# Designing a minibinder for a bacterial glyoxylase-like hydrolase

The target is a bacterial glyoxylase-like metal-dependent hydrolase (beta-lactamase superfamily II).

Target sequence: MLSRKLPFYEIEDGIYEIDEFDCVSVFVIVGEKRALVVDTGTGIGDLKWIIEEKITDKPYDVVLTHNHGDHTGGAGFFDEVWIHAADMDWTGATAPSVEFRKDYAGIIRRRENKNYDYDVETDIRPWEKAPKLKKMTDGQVFDLGGRRVTAYHCPGHTAGEMVFIDDLTKTLLLGDACNCNLLLGRGFGKNPRDEIRIAREGLERLIAMRGQYERFYNAHHDFRGFGQTLYAEALEDAAGCYGSLLDGTAKFVEVPDSLFLDNPPKVAAEYGKVQVSYIDGRIDEV

Starting binder sequence: SRSELQEFIFYIMSVFGFYMSKKTNKKFSKIIRKIMSNPKSSEEDIEELKRLFEEFMEDINSGKRR

Modelled complex:
């Protein structure tokens, strides 16, 4: 039996955060008629049971913020999921392997040093069926009844990163579009400098939209605790970090490799509390 | 400490969330949200969380609905 001991609670009126054992957060937004599930985690434990038995009995749609395996790993629980076209495999295959999911969960457990109640051998299983992928577009509205959640394209971490604004609580869900340890993607622009510019423009758009949200949550707990908001200046710091790379004023620092714990330190560009790096390669060489 | 409080909240929700009804989860969510929205969490709110947890544990140990 899959573990059902994923921590979760209502962090805003009608919004739940499900902690997938510090691997990633899954959010559930519950309206009067429907719910929206944001991301699917690494696929550890019985996510679908939590949603259906403990959070809501309403019909729901599942949206993915982006195509990384710690957000798509549980997509096989569901018949269909929404994703932006730029992160969409035209063959429909976005499943991360069982081996990847086990390796990632193992890294997080060692890094966080927490005694989570799940068993890798029973709680991380191959998909029985790939979900149908549905194309999600910039400005798309999910009307849940008494609240509307709007998806916005915010490329940077990936080409197809999507963020979500709930109009009832004025809450922005960022996925990985902004973290204090912010990993910049590759391949979505003409060159690395163009990609930094695109990523900055995405964050500047969100900053200009501040009238539409009052608080925001990212998908990881490396800068905030479970149920806490990300700090108020995070978007400005991230955009400022990209800006400093573009204007040649970036401050470079060494930071631990949070994904490969035995690796030597990485180089990051630092601005405020935000550190931008690549998963692979050096940010100071672009 | 703030990290100890976050660990207590994590413990409650991870170990006992399975036993909570939707109504009970909503009660915990309300006080947790109040605590987490205030960086200088009040002693009264922290004591309310502890009291709610003790009450919940009594209900579980007595076999009452959670």
């Amino acid at each position: 039996m899959l573990s059902r001991k994923l921590p979760f609670y209502e962090i805003e009126d009608g919004i739940y955060e499900i902690d997938e054992f510090d691997c990633v957060s899954v959010f559930v937004i519950v309206g009067e008629k429907r719910a929206l599930v944001v991301d699917t985690g690494t696929g550890i434990g019985d996510l679908k049971w939590i949603i259906e038995e403990k959070i809501t009995d309403k019909p729901y749609d599942v949206v993915l913020t982006h195509n990384h395996g710690d957000h798509t790993g549980g997509a096989g629980f569901f018949d269909e999921v929404w994703i932006h076209a730029a992160d969409m495999d035209w063959t429909g295959a976005t499943a991360p392997s069982v081996e990847f999911r086990k390796d990632y969960a193992g890294i997080i457990r060692r890094r966080e040093n927490k005694n989570y109640d799940y068993d890798v051998e029973t709680d991380i299983r191959p998909w029985e069926k790939a979900p149908k992928l549905k194309k999600m577009t910039d400005g798309q509205v999910f009307d849940l009844g008494g609240r509307r959640v709007t998806a916005y394209h915010c490329p940077g971490h990936t080409a197809g990163e999507m963020v979500f604004i709930d109009d009832l609580t004025k809450t922005l869900l960022l996925g990985d579009a902004c973290n204090c340890n912010l990993l910049l993607g590759r391949g979505f622009g003409k060159n690395p400098r163009d990609e930094i510019r695109i990523a900055r423009e995405g964050l500047e758009r969100l900053i200009a939209m501040r009238g539409q949200y009052e608080r925001f949550y990212n998908a990881h707990h490396d800068f905030r605790g479970f149920g806490q908001t990300l700090y108020a200046e995070a978007l400005e710091d991230a955009a400022g970090c990209y800006g400093s790379l573009l204007d040649g004023t970036a401050k470079f620092v060494e930071v631990p490799d949070s994904l490969f714990l035995d690796n030597p330190p990485k180089v990051a560009a630092e601005y405020g509390k935000v550190q931008v790096s690549y998963i692979d390669g050096r940010i100071d060489e672009v | 400490s703030r990290s100890e409080l976050q660990e207590f909240i994590f413990y409650i929700m991870s170990v006992f969330g399975f036993y909570m009804s939707k109504k009970t989860n909503k009660k915990f969510s309300k006080i947790i949200r109040k605590i987490m929205s205030n960086p200088k969490s009040s002693e009264e709110d922290i004591e309310e969380l502890k009291r709610l947890f003790e009450e919940f544990m009594e209900d579980i140990n007595s076999g009452k609905r959670r």

Nothing here is measured in a lab: the structures and outcomes alike are a model's predictions.

1. What happens when the binder takes S14→E in its first helix and S29→K in its second? The starting design has no reliable placement on the target, so neither serine has a known partner. Prediction: The swaps are expected to hurt. The candidate also lacks a reliable placement, leaving no contacts to explain the drop. The start remains the running best.

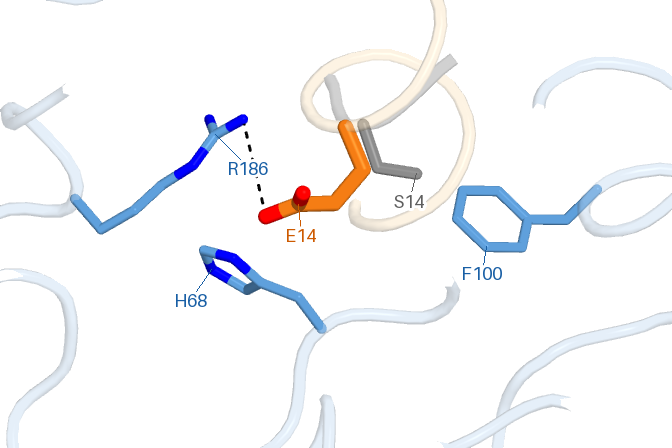
An overlay at S14→E near target H68, F100 and R186, with the old side chain gray, the new one orange and target residues blue. The close-ups each come from a single predicted structure, whose polar contacts are dashed; the description keeps to bonds found in a majority of the models.

2. How does the binder fare with Q6→G, F10→M and M13→S in the first helix and R33→Q in the second? None of the old residues has an assignable contact. Prediction: This candidate is less likely to bind, by the model, and is set aside. Its position stays uncertain. Glycine and serine tend to weaken helices, which may contribute.

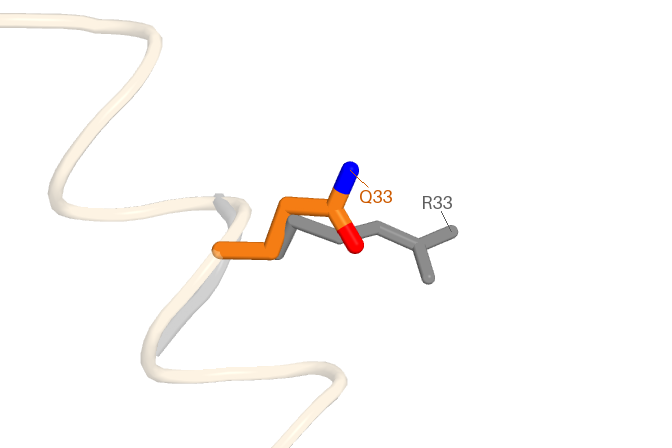
An overlay at R33→Q, with no target residue close enough to draw.

3. Does it help or hurt to combine S14→Y in the first helix with S29→K and R33→H in the second? The old residues again have no established partners. Prediction: It is expected to hurt, and the start is retained. No dependable complex emerges to show why. Both candidates with K29 fall behind, but neither tests it alone.

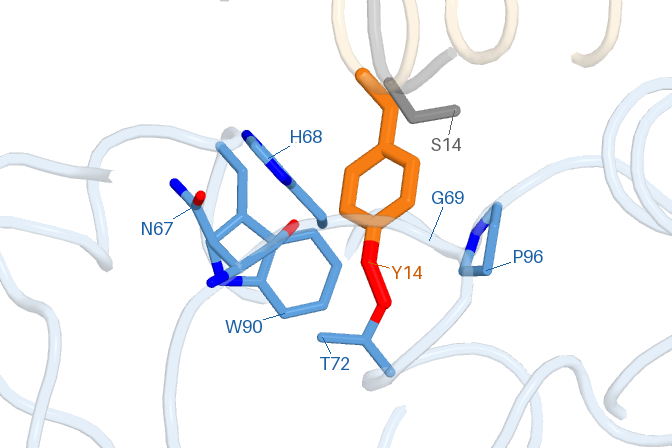
An overlay at S14→Y, with target N67, H68, W90 and P96 among the residues drawn.

4. What comes of K22→N, I32→M and R33→P, all in the second helix? What the original residues touch is unknown. Prediction: The model rates binding less likely, so the running best is unchanged. The candidate finds no convincing site. Proline lacks the backbone NH that a helix needs for hydrogen bonding, so P33 is a plausible liability.

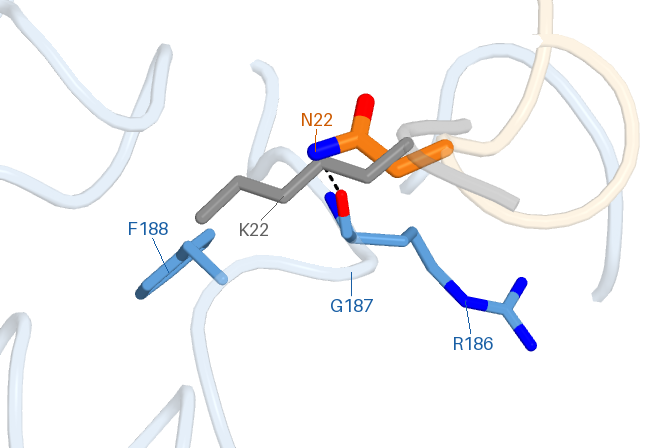
An overlay at K22→N beside target R186, G187 and F188.

5. What is the effect of F10→K and V15→L, two first-helix positions with no known partners? Prediction: The pair is expected to help greatly, and this candidate becomes the running best. The binder now settles on a definite site. Its K10 forms salt bridges with target D19 and D22 and rests against target F226, though it also lies near the positive target K114. Lysine suits such a spot, with a hydrocarbon stem for the ring and a charged tip for the acids. L15 makes no lasting target contact. K10 therefore looks the likelier cause, but leucine may help by stabilizing the helix.

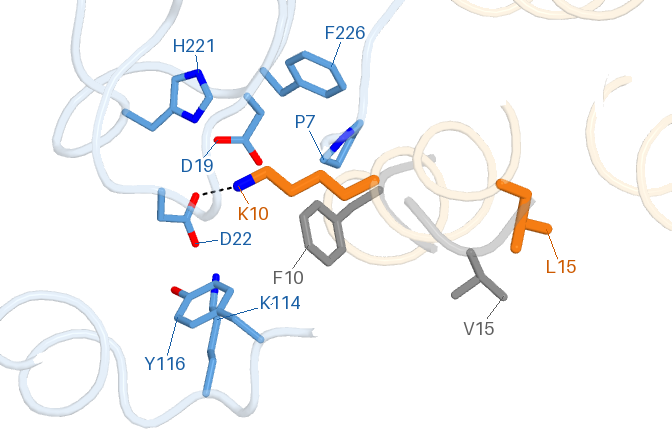
F10→K and V15→L, with target D19, D22, K114 and F226 among the residues drawn.

6. Where do Q6→E, F16→R and I32→A leave the binder? In the first helix, Q6 lies against target G225 and F226 and hydrogen-bonds to the F226 backbone, while F16 touches target F8. In the second, I32 meets target Y9. Prediction: They leave it far less likely to bind, by the model, and are discarded. The well-defined complex is lost. Glutamate cannot donate a hydrogen bond as glutamine can, arginine brings charge to an aromatic contact, and alanine offers little packing surface. Any of these could be responsible.

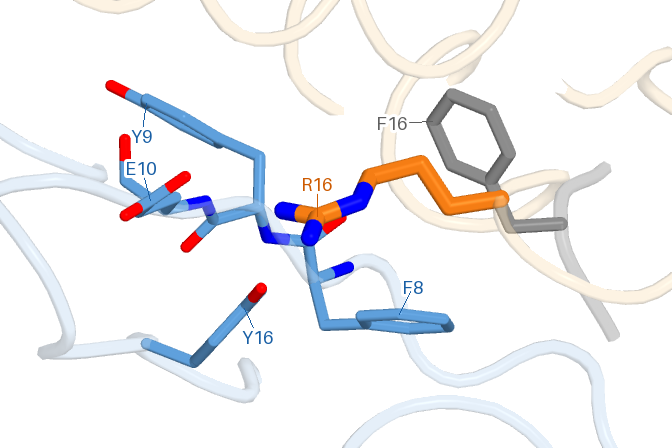
An overlay at F16→R near target F8, Y9, E10 and Y16.

7. How do K10→F and N25→R affect the design? Binder K10 pairs with target D19 and D22 and touches F226, while N25, in the second helix, hydrogen-bonds to the backbone of target F8. Prediction: A large setback is expected, and the running best stands. The model can no longer place the binder reliably. Phenylalanine cannot form the salt bridges, and L15 is still present, which supports a central role for K10. The simultaneous swap at 25 keeps this from being a clean test.

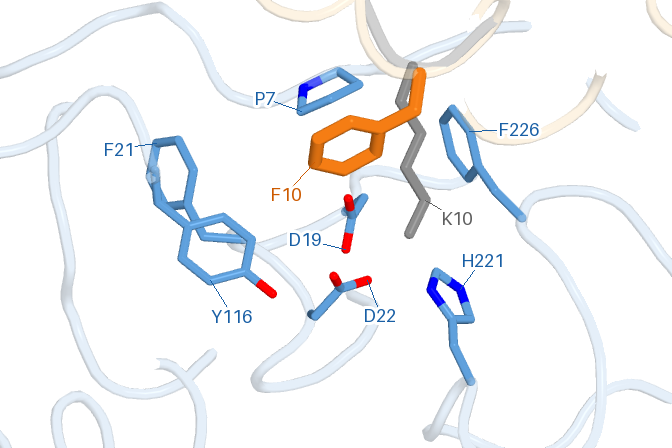
An overlay at K10→F near target P7, D19, D22 and F226.

8. What follows from M13→Y, S14→R and F18→V along the first helix? Binder M13 sits against target P7, F8 and Y9, S14 against K5 and P7, and F18 against K5. Prediction: The swaps are expected to hurt and are not carried forward. The binder stays docked, with Y13 keeping those three partners and hydrogen-bonding to the target F8 backbone. R14 touches target K5 and D117, while V18 meets target W49 and makes a backbone hydrogen bond to K54. The second helix gains contacts, including a salt bridge from K22 to target D57, but binder F16 leaves target F8. Losing that aromatic contact, or putting arginine beside target K5, may outweigh the additions.

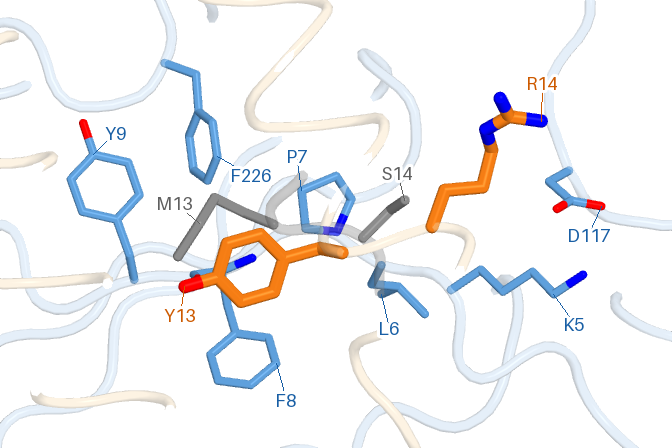
M13→Y and S14→R, with target K5, P7, F8, Y9 and D117 among the residues drawn.

9. Are M13→I and F18→H an advantage or a handicap? Binder M13 covers target P7, F8 and Y9, and F18 leans on target K5. Prediction: The candidate is much less likely to bind, by the model, and is dropped. It has no dependable docking position. Branched isoleucine may fit the target surface less well than flexible methionine, and histidine offers a smaller, more polar ring than phenylalanine.

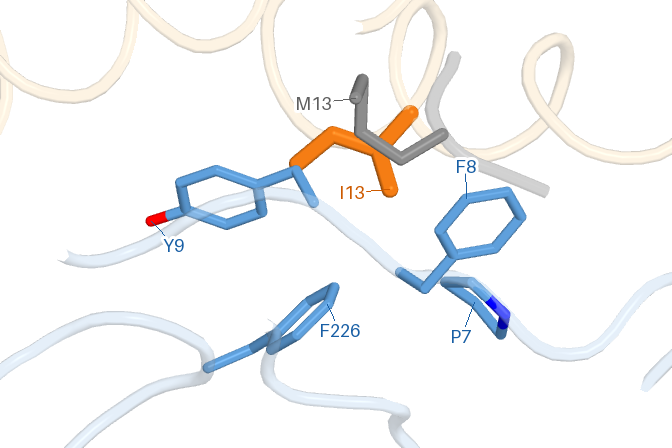
M13→I beside target P7, F8, Y9 and F226.

10. What does the model make of Q6→N with M13→Q? Binder Q6 reaches the backbone of target F226, and M13 contacts target P7 through Y9. Prediction: The pair is expected to hurt badly, so both original residues stay. The binder's placement becomes uncertain. Asparagine keeps the amide but may be too short for the hydrogen bond, while glutamine puts a polar group on a largely nonpolar patch.

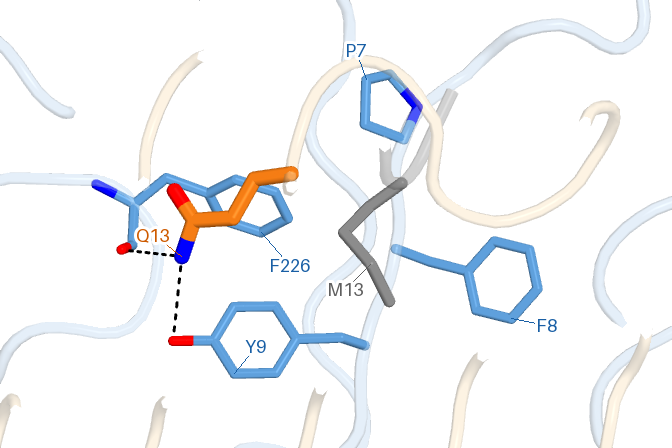
M13→Q next to target P7, F8, Y9 and F226.

11. What results from I9→V, G17→T and F18→Y in the first helix, plus N25→Y in the second? Binder I9 touches target F226, G17 only grazes target R4, W49 and K54, F18 meets target K5, and N25 hydrogen-bonds to the target F8 backbone. Prediction: Binding becomes more likely, by the model, and all four swaps enter the running best. V9 still touches F226. T17 fills out the contact with R4, W49 and K54, Y18 lies against R4 and K5, and both hydrogen-bond to the R4 backbone. Y25 preserves the bond to F8 and adds packing on F8 and Y9. Binder K10 also sits more snugly against target D19, while M13, K22 and S29 each give up a contact. Side chains that both pack and hydrogen-bond probably suit this exposed backbone, though no single swap can be credited.

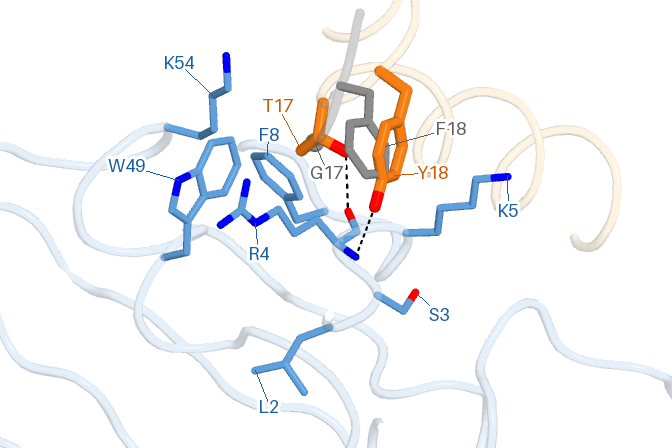
G17→T and F18→Y, with target R4, K5, W49 and K54 among the residues drawn.

12. How does the binder respond to M13→W, Y18→W, Y25→W and I32→F? At this stage M13 touches target P7, Y9 and F226. Binder Y18 and Y25 pack and hydrogen-bond at target R4 and F8 respectively, and I32 contacts target Y9. Prediction: The model makes binding far less likely, and the swaps are rejected. No trustworthy arrangement remains. Four larger side chains may overcrowd the interface, and both tyrosine hydroxyls are gone.

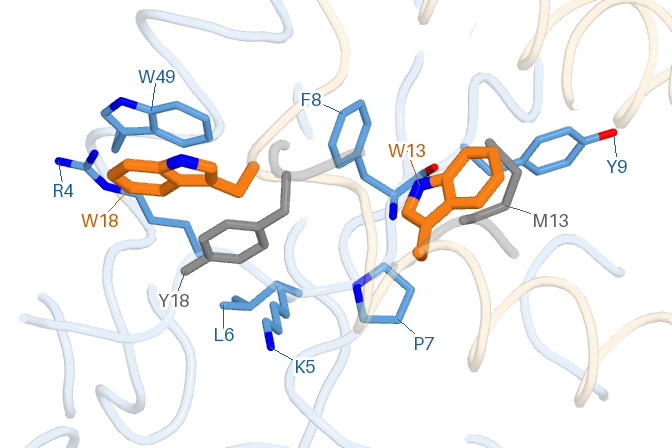
M13→W and Y18→W beside target R4 through Y9 and W49.

13. What do Q6→L, V9→F and S14→I do in the first helix? Binder Q6 and V9 both touch target F226, with Q6 also bonding to its backbone, and S14 lies against target K5 and P7. Prediction: They are expected to hurt considerably, leaving the running best in place. The binder no longer docks convincingly. Leucine has no side-chain group for hydrogen bonding, and the bulkier residues at 9 and 14 may push the helix away.

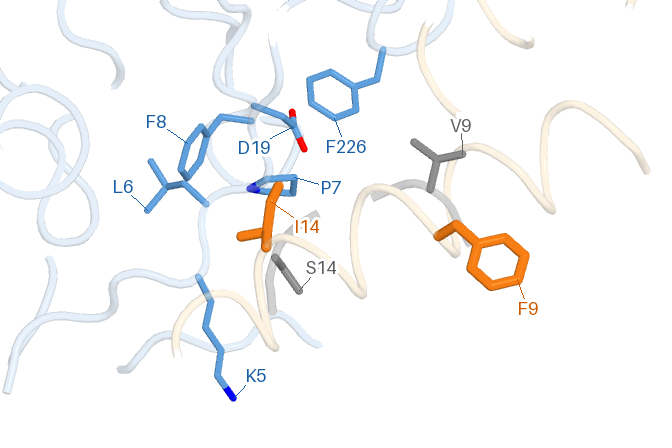
An overlay at S14→I and V9→F near target K5, P7, D19 and F226.

14. How do I32→V and S37→R in the second helix, with R66→P at the binder's tail, turn out? I32 touches target Y9, while S37 and R66 have no persistent partners. Prediction: The set is expected to help and becomes the running best. V32 keeps the Y9 contact, and R37 forms a salt bridge with target E12 despite the nearby positive target R215. P66 has no steady partner. Binder M13 gains a backbone-to-backbone hydrogen bond with target F8, and R33 bonds to the target E10 backbone, while K10 loses some packing against D19. The new charge pair may anchor the second helix, but its effect is not isolated.

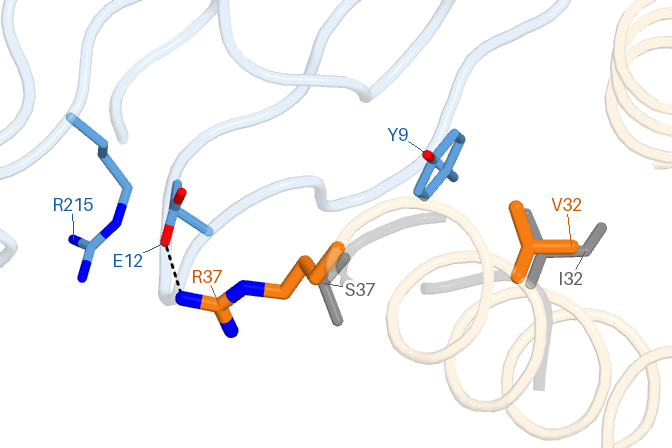
S37→R and I32→V with target Y9, E12 and R215.

The best design overall is candidate 14, which also carries the swaps from candidates 5 and 11. It has a confidently modelled interface and is predicted to be far more likely to bind than the start.

Final binder sequence: SRSELQEFVKYIMSLFTYYMSKKTYKKFSKIVRKIMRNPKSSEEDIEELKRLFEEFMEDINSGKRP

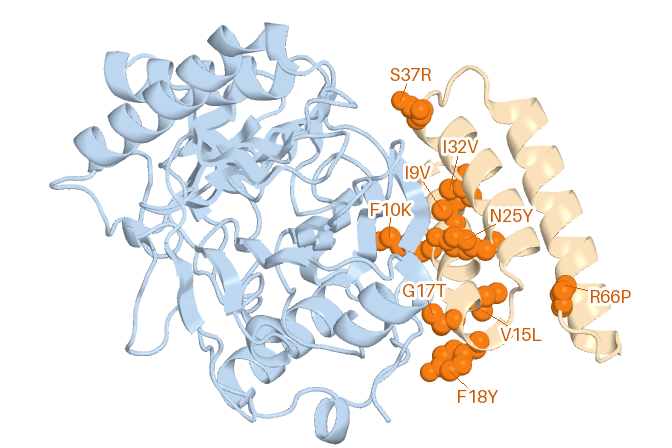
The whole final complex, with the target pale blue, the binder pale orange and side chains that differ from the start as orange spheres.

The predictions favor a binder that covers the target's R4–D13 stretch and its F226 loop. They favor complementary charges: lysine at binder position 10 for target D19 and D22, arginines at 33 and 37 for target D13 and E12, and glutamate at 7 for target K114. They also favor side chains that both pack and reach the target backbone, with glutamine at 6 for F226, threonine at 17 and tyrosine at 18 for R4, and tyrosine at 25 for F8. Nonpolar contact comes from flexible methionine at 13, phenylalanine at 16 and a modest aliphatic residue at 32, against target P7, F8 and Y9, while position 14 stays small.

Candidates fare worse in the model when they remove the charge at 10, replace Q6 or M13, put a charge at 16, or add bulk at 9, 14 or several interface positions together. Every candidate combines swaps, so these preferences are inferred from groups of changes.